Scientist: The target is an ACT domain-containing protein from Sphingomonas, possibly just one domain of it, and the binder is an antibody Fv.

Target sequence: MRVTVTGAASTSLLLRVVNLVALHELAFATLAAELADGGMVIRLDLADGAPPAEASLEKLRALVEVATVELTAQTGR

Starting Fv: VH: QVQLQHSGGGLEQPGGSLRISCAASGFTVSSFLMSWVRQAPGKGLQWVSTIDPVGNVTHYADSVRGRFTVSRDTSKNMVYLQMNSLRVEDTALYYCVKAEDDDLFWGQGTLVTVSS VL: DIQMTQSPATLSVSPGETVTLSCRASQSVYSYLAWYRHKAGQAPMILVSGASTRASGAPARFSGSGYGTEFTLTITSLQSEDFAVYYCLQNLIRPRTFGQGTKVEVK

Backbone model:
């Protein structure tokens, strides 16, 4: 399972996401961030493959500077 | 130097439409969160709408959702607020705001008056 | 939405006095809290960011404190330009929300 966060072109966005992930125990195996002209993209590959709670995704979506949060799974989810 | 120049304010009747604009210099509007904040006479500041840099994602206060549309034109370095179905409660000084974390850069504001 | 409640609503004071303004959030915003001074006819001026960091260009007489849900702005030795409306702003959860403001006026 991969959570993809897009938003403001700012390291502030990365800090907001990491703080929330740490506070709500969203376990991940890898985290990657890419800063581009149109914003930042943060990808979290989850550690155990189980889908995260919808409440956790909604907390990410509510953060200032976050534009989108998408959960992607294996084909056919 | 960051500058935000407003235009397009004025008087409209309830149910009417108005477009206000913000011309930016010193930065590229597509690289930042750009917002509209308003202050009604005798009231506090209210966040109205935001356009995010990624994918032109937009957000609105509940009181304006479905009536207002925020947009930008990157070739002209402009941000717009299209205000439809205007109500008397929309009367306010409207500020264009560039948001950079906690640091908000404000324009001078443009007055929108809605009255019969 | 996070509700921001400021107190007092109005404060009548003399130049040179020290005042403390309060801001309460309906849920924790950690340190994502800013203070603004808004004089009529001007754009709001940031005074404090991150709850306690004085903004570049803000006079040294301004200081902020707090974490979570309770925050204060202290203004020592009020100057003539400080008679204005002050707003707190939470910057954690969209929509960003302002408090209703505290008006500081001359006694």
């Amino acid at each position: 399972m991969r959570v993809t966060v897009t938003g403001a072109a700012s390291t502030s966005l990365l800090l907001r996401v990491v703080n929330l992930v740490a506070l709500h125990e969203l376990a991940f195996a890898t985290l990657a961030a890419e800063l581009a002209d149109g914003g930042m993209v943060i990808r979290l590959d989850l550690a155990d493959g189980a889908p995260p709670a919808e409440a956790s995704l909604e907390k990410l979506r509510a953060l200032v500077e976050v534009a989108t949060v998408e959960l992607t799974a294996q084909t056919g989810r | 130097q960051v500058q935000l120049q407003h235009s397009g304010g004025g008087l409209e009747q309830p149910g009417g439409s108005l477009r206000i604009s913000c011309a930016a210099s010193g930065f590229t509007v597509s690289s930042f969160l750009m917002s509209w904040v308003r202050q009604a006479p005798g009231k506090g500041l209210q966040w109205v709408s935001t356009i995010d840099p990624v994918g032109n994602v937009t957000h609105y206060a509940d009181s304006v959702r479905g009536r207002f549309t925020v947009s930008r034109d990157t070739s002209k370095n402009m941000v717009y607020l299209q205000m439809n179905s205007l109500r008397v409660e929309d009367t306010a000084l409207y500020y264009c705001v560039k948001a950079e974390d906690d640091d908000l850069f404000w324009g001078q504001g443009t007055l929108v008056t809605v009255s019969s | 939405d996070i509700q921001m409640t400021q107190s007092p609503a109005t404060l009548s004071v003399s130049p040179g006095e020290t005042v403390t303004l309060s801001c309460r959030a309906s849920q924790s915003v950690y340190s994502y809290l800013a203070w603004y001074r808004h004089k009529a006819g001007q754009a709001p001026m940031i005074l404090v960011s991150g709850a306690s960091t004085r903004a570049s260009g803000a006079p040294a007489r301004f200081s902020g404190s707090g974490y979570g849900t309770e925050f204060t702005l202290t203004i020592t030795s009020l100057q003539s330009e400080d008679f204005a409306v002050y707003y707190c702003l939470q910057n954690l959860i969209r929509p960003r929300t302002f408090g209703q403001g505290t008006k500081v006026e001359v006694k």

Where is the site?

Colleague: It spans the target helix carrying Arg16 and Asn19, the stretch from Arg61 to Thr68, and a neighboring patch around Gly7 and Gly39. Numbering is sequential along each chain, with no antibody scheme, and binder residues are marked VH or VL. All structures and effects on binding here are computed judgments, not measurements.

Scientist: What does VH p.Val57Thr do?

Colleague: It scores about level with the parent, the best design so far, which stays. In CDR-H2, valine rests against the target's Ala67, while the similarly shaped but polar threonine makes no lasting contact. That touch seems to matter little here.

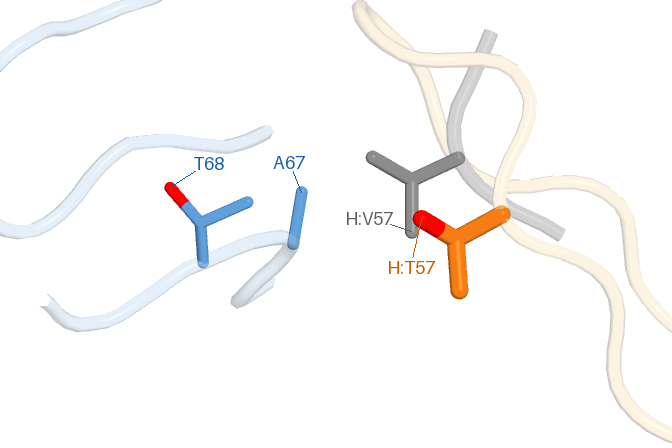
VH p.Val57Thr near Ala67 and Thr68, with the old side chain gray, the new one orange and target residues blue. These views use one predicted model apiece and draw its polar contacts as dashes; the discussion ignores those that don't recur across predictions.

Scientist: And VH p.Asp52Phe, in the same loop?

Colleague: That is computed to be favorable and becomes the parent. Aspartate reaches only the target's Ala67, whereas phenylalanine lies across Glu65, Val66 and Ala67. The ring probably buries more surface, and it removes a negative charge near Glu65.

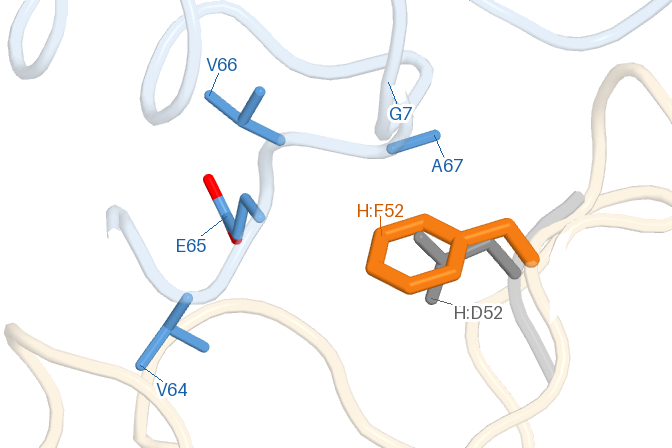
VH p.Asp52Phe with target Gly7 and Val64 through Ala67.

Scientist: What about VH p.Val57Leu + VL p.Leu92His + VL p.Arg96Ala?

Colleague: The candidate scores far below the parent, with no reliable placement on the target. In the parent's CDR-L3, Leu92 touches target Leu63 and pairs backbones with Val64, which VL Arg96 also contacts. Disturbing this nonpolar packing may be costly, but the three effects cannot be separated.

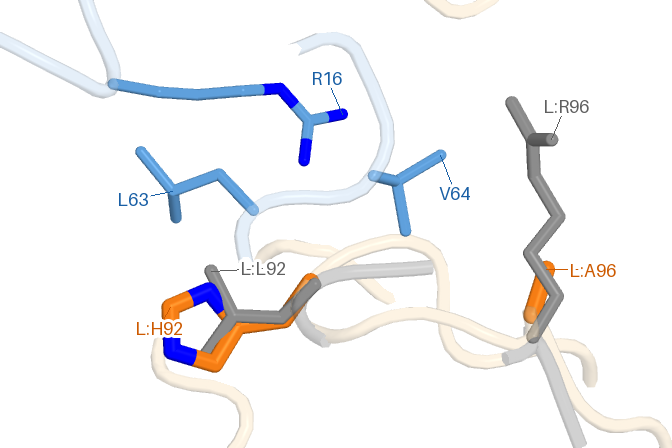
VL p.Leu92His + VL p.Arg96Ala with target Arg16, Leu63 and Val64.

Scientist: How does VH p.Leu33Gly + VH p.Asp103Glu + VL p.Arg94Thr fare?

Colleague: It is computed to be unfavorable. Glycine gives up leucine's contacts with target Ala8 and Glu65. Threonine hydrogen-bonds to Ala62 but loses arginine's bond to the Arg61 backbone. Neither acid at VH 103 makes steady contact, so the other two substitutions are likelier causes.

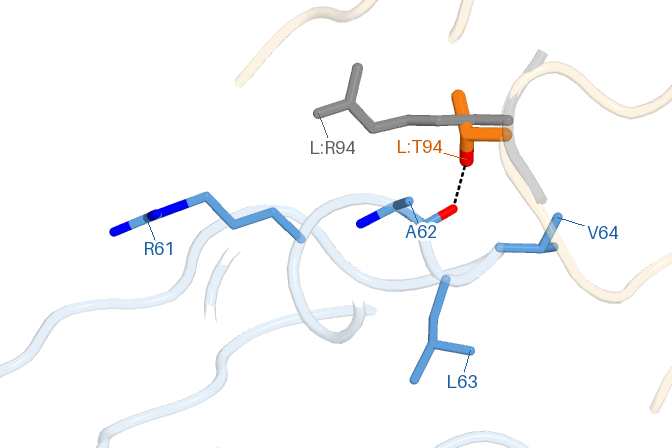
VL p.Arg94Thr beside target Arg61 through Val64.

Scientist: And VH p.Leu33Ile + VH p.Asp101Ile?

Colleague: This pair scores below the parent. VH Ile33 keeps leucine's contacts. In CDR-H3, Asp101 touches target Ser12, forms a salt bridge with Arg16 and has a backbone hydrogen bond to Glu65, while isoleucine only grazes Arg16 and Glu65. Losing those polar links is the plausible cost.

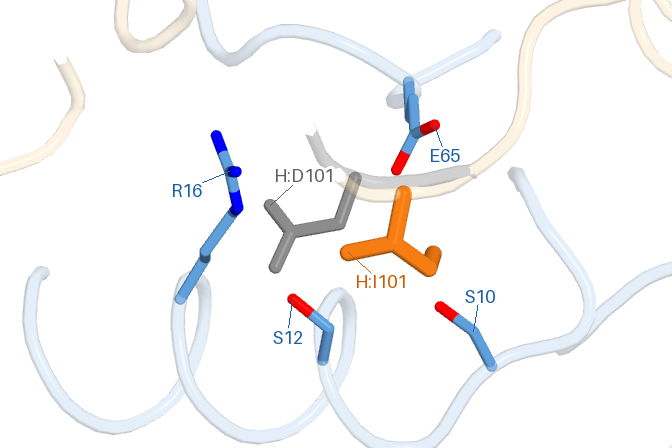
VH p.Asp101Ile with target Ser10, Ser12, Arg16 and Glu65.

Scientist: What happens with VH p.Leu33Tyr?

Colleague: It comes out about even, and the parent stays. This CDR-H1 tyrosine keeps the contacts with target Ala8 and Glu65 and adds a hydrogen bond to Glu65. An exposed hydrogen bond competes with water, which may explain why it earns nothing clear.

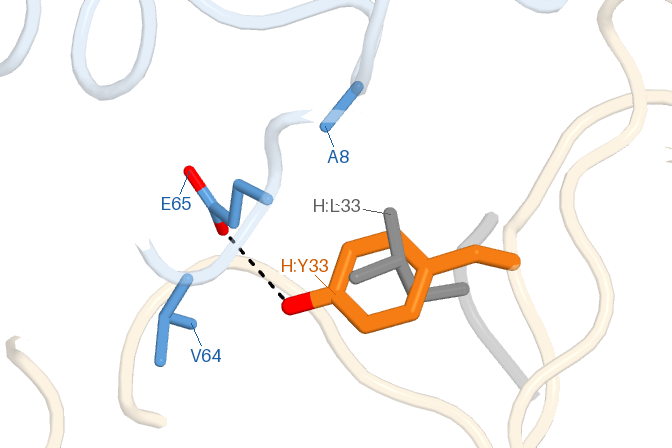
VH p.Leu33Tyr with target Ala8, Val64 and Glu65.

Scientist: And VH p.Val57Ile + VL p.Asn91Leu + VL p.Ile93Pro?

Colleague: Together they are computed to be strongly unfavorable, leaving the docking uncertain. In the parent, VL Asn91 makes a backbone hydrogen bond to target Arg16, and VL Ile93 leans on Ala62. Proline could distort a loop that pairs with the target backbone, though no single cause is isolated.

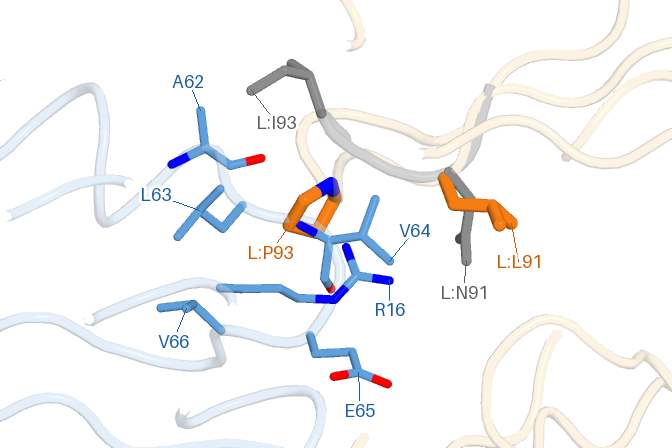
VL p.Ile93Pro + VL p.Asn91Leu laid onto the parent's pose, with target Arg16 and Ala62 through Val66.

Scientist: What of VH p.Asp101Ser + VL p.Arg94Trp?

Colleague: That scores below the parent. Serine loses the salt bridge to target Arg16 and merely brushes Ser12 and Glu65. Tryptophan trades the hydrogen bond to Arg61 for bonds to the Leu63 and Val66 backbone, and touches Val64. Those new contacts apparently do not cover the losses.

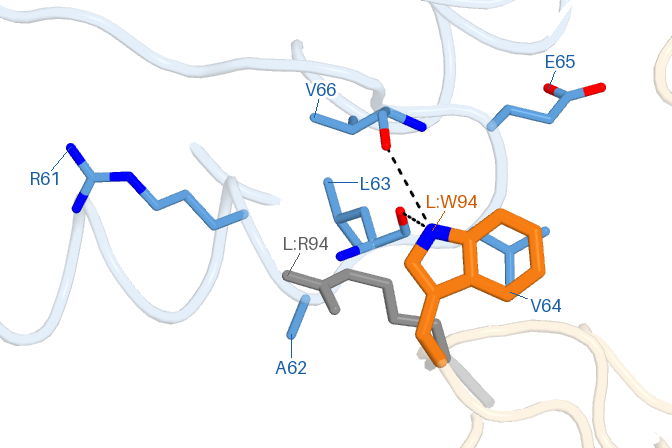
VL p.Arg94Trp beside target Arg61 through Val66.

Scientist: How about VH p.Leu33Tyr + VH p.Val54Ile?

Colleague: The pair scores above the parent and replaces it. Tyrosine again bonds to target Glu65. Where valine touches only Gly39, isoleucine also covers Thr6 and Gly7 and makes a backbone hydrogen bond with Asp37. Since tyrosine alone is neutral, isoleucine probably supplies the gain, perhaps with its help, by filling space over the glycines.

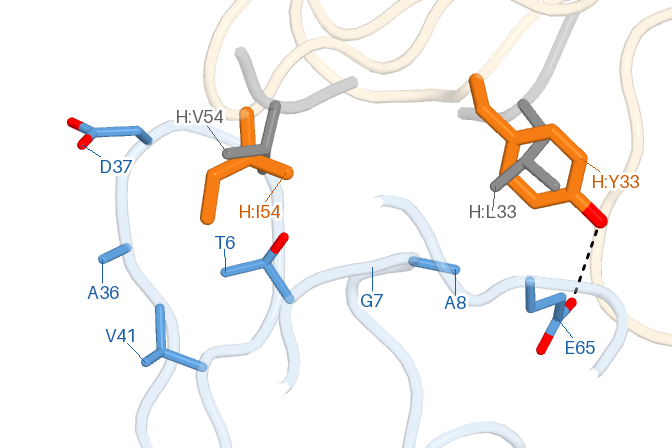
VH p.Val54Ile + VH p.Leu33Tyr with target Thr6, Gly7, Ala8, Asp37 and Glu65.

Scientist: And VH p.Val29Leu + VH p.Ser31Asp + VH p.Val57Thr?

Colleague: This is computed to be favorable, so all three carry forward. VH 29 makes no steady contact either way, Asp31 skims target Ala9 as well as Gly38, and Thr57 keeps Ala67 but loses Thr68. Elsewhere, VL Tyr32 gains a hydrogen bond to Asn19. The substituted residues' own contacts do not explain the improvement.

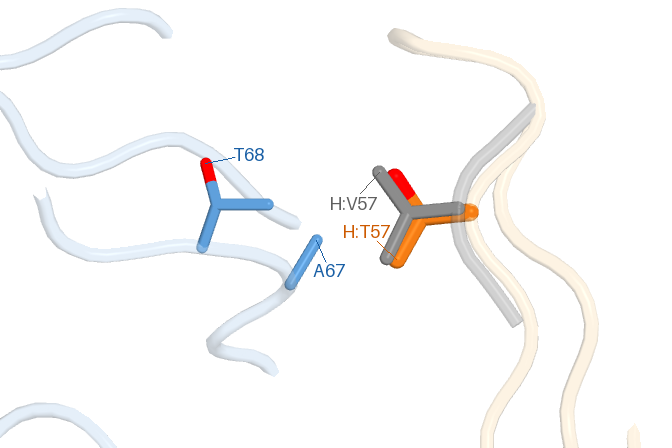
VH p.Val57Thr beside target Ala67 and Thr68.

Scientist: What does VL p.Arg96Ser do?

Colleague: It scores below the parent. Serine removes a positive charge near target Arg16 but hardly reaches Val64, which arginine lies against. The Arg16 salt bridge also shifts from VH Asp101 to VH Asp102. The long side chain seems worth its repulsion, perhaps because it helps organize this region.

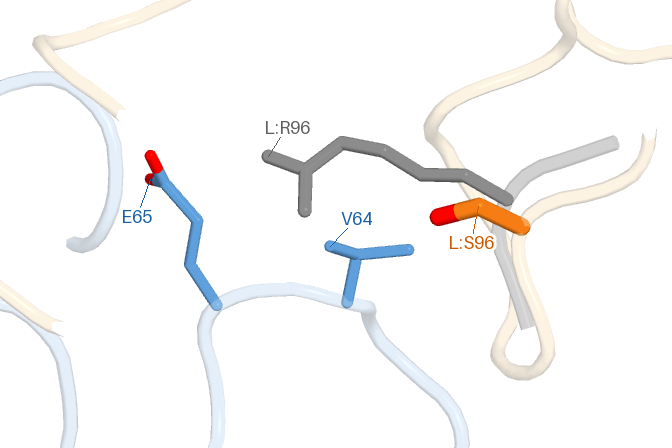
VL p.Arg96Ser with target Val64 and Glu65.

Scientist: And VH p.Asp31His + VH p.Thr57Ser + VL p.Arg94Asp?

Colleague: The combination is computed to be unfavorable. Both VH replacements keep their predecessors' contacts. VL Asp94 retains backbone pairing with target Ala62 and touches Val64, but loses the bond to Arg61, while VH Asp101 loses its links to Arg16 and Glu65. The charge reversal is a suspect, though it is not tested alone.

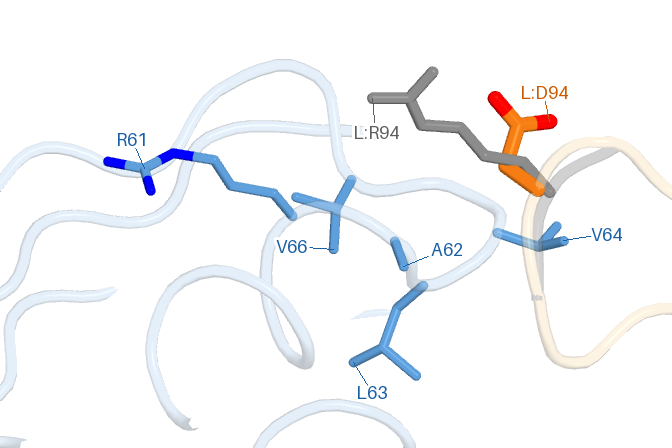
VL p.Arg94Asp with target Arg61 through Val64 and Val66.

Scientist: What about VH p.Phe52Ile?

Colleague: It scores far below the parent. Phenylalanine spans target Gly7, Glu65, Val66 and Ala67, but isoleucine reaches only Ala67, as aspartate does. VH His59 also loses its hold on Ala67. This position appears to need a ring's breadth as well as nonpolar character.

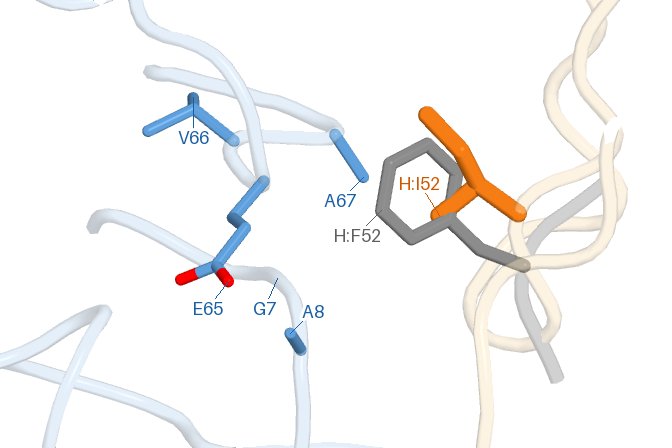
VH p.Phe52Ile with target Gly7, Ala8 and Glu65 through Ala67.

Scientist: And VH p.Pro53Lys + VH p.Ile54Phe + VH p.Thr57Glu?

Colleague: These are computed to be highly unfavorable. Lysine still touches target Gly38, and glutamate adds Thr68. Phenylalanine reaches Val41 but loses Gly7 and the backbone bond with Asp37. Its bulk, or the loss of proline's rigidity, could unsettle CDR-H2, but the causes are entangled.

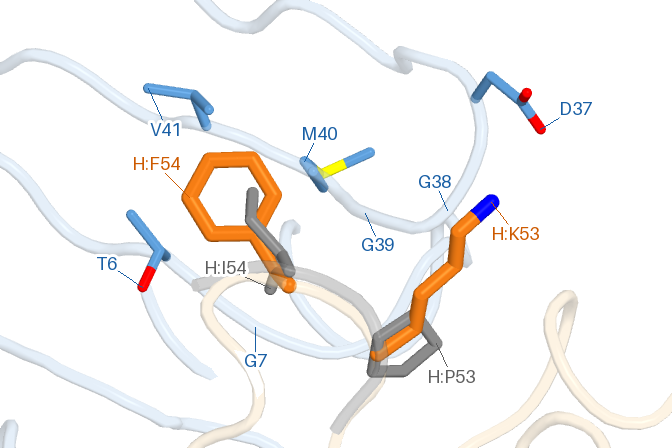
VH p.Ile54Phe + VH p.Pro53Lys with target Thr6, Gly7 and Asp37 through Val41.

Scientist: How does VH p.Ile54Leu compare?

Colleague: It scores far below the parent. Leucine keeps target Thr6 and Gly39 but loses Gly7 and the Asp37 bond. The two side chains are isomers, so shape is the likely reason: isoleucine branches next to the backbone, like valine, while offering more reach than valine.

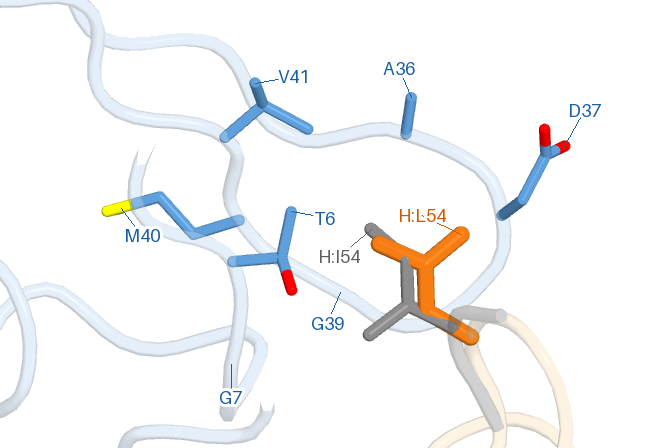
VH p.Ile54Leu with target Thr6, Gly7, Asp37 and Gly39.

Scientist: And VL p.Asn91Met?

Colleague: That is computed to be severely unfavorable, and the Fv finds no dependable position. The parent's asparagine has a backbone hydrogen bond to target Arg16. Methionine, like leucine earlier, is nonpolar and bulkier, and may crowd this spot or alter the loop.

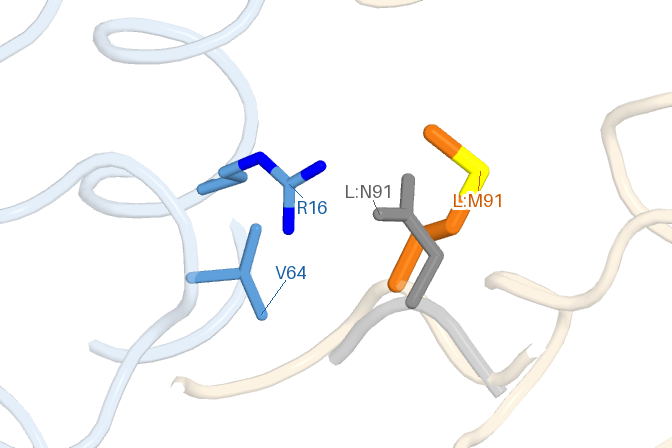
VL p.Asn91Met laid onto the parent's pose, with target Arg16 and Val64.

Scientist: What about VL p.Tyr32His?

Colleague: It scores below the parent. In CDR-L1, both rings lie against target Arg16, but only tyrosine hydrogen-bonds to Asn19. Histidine is probably too short to do both.

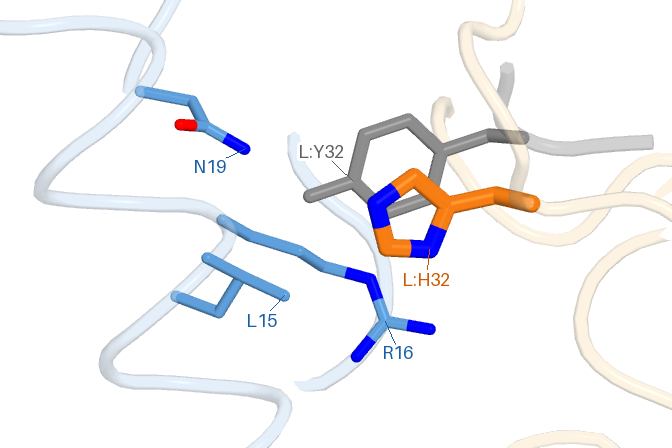
VL p.Tyr32His with target Leu15, Arg16 and Asn19.

Scientist: Which design is best overall?

Colleague: The standing parent, with p.Val29Leu + p.Ser31Asp + p.Leu33Tyr + p.Asp52Phe + p.Val54Ile + p.Val57Thr, all in VH. It scores far above the start, and its interface is predicted with confidence.

Final Fv: VH: QVQLQHSGGGLEQPGGSLRISCAASGFTLSDFYMSWVRQAPGKGLQWVSTIFPIGNTTHYADSVRGRFTVSRDTSKNMVYLQMNSLRVEDTALYYCVKAEDDDLFWGQGTLVTVSS VL: DIQMTQSPATLSVSPGETVTLSCRASQSVYSYLAWYRHKAGQAPMILVSGASTRASGAPARFSGSGYGTEFTLTITSLQSEDFAVYYCLQNLIRPRTFGQGTKVEVK

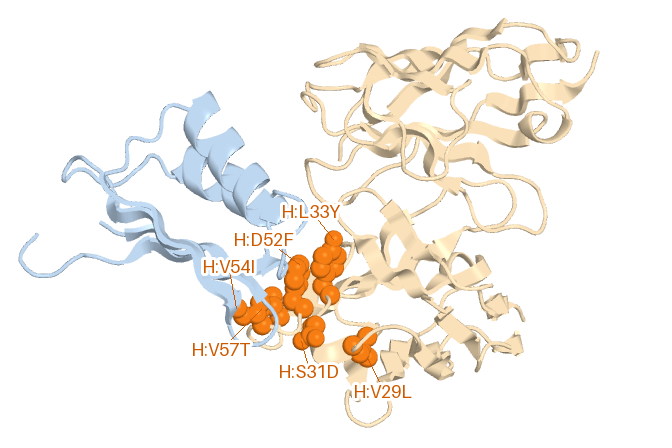
The final complex, with the target pale blue, the binder pale orange and side chains that differ from the start as orange spheres.

Scientist: So what does this target want from a binder?

Colleague: The predictions favor well-shaped nonpolar packing from CDR-H2: an aromatic ring at VH 52 across target Glu65 to Ala67, and isoleucine at VH 54 over Thr6, Gly7 and Gly39. VH 33 accepts leucine or tyrosine, and VH 57 valine or threonine.

Around target Arg16, they favor a small polar asparagine at VL 91, tyrosine at VL 32 reaching Asn19, and probably an acid at VH 101. CDR-L3 is best kept intact, pairing backbones with Ala62 and Val64, with arginine at VL 96 and, on less direct evidence, VL 94.

They argue against losing the ring at VH 52, leucine at VH 54, larger nonpolar residues at VL 91, and shortening VL 32 or VL 96.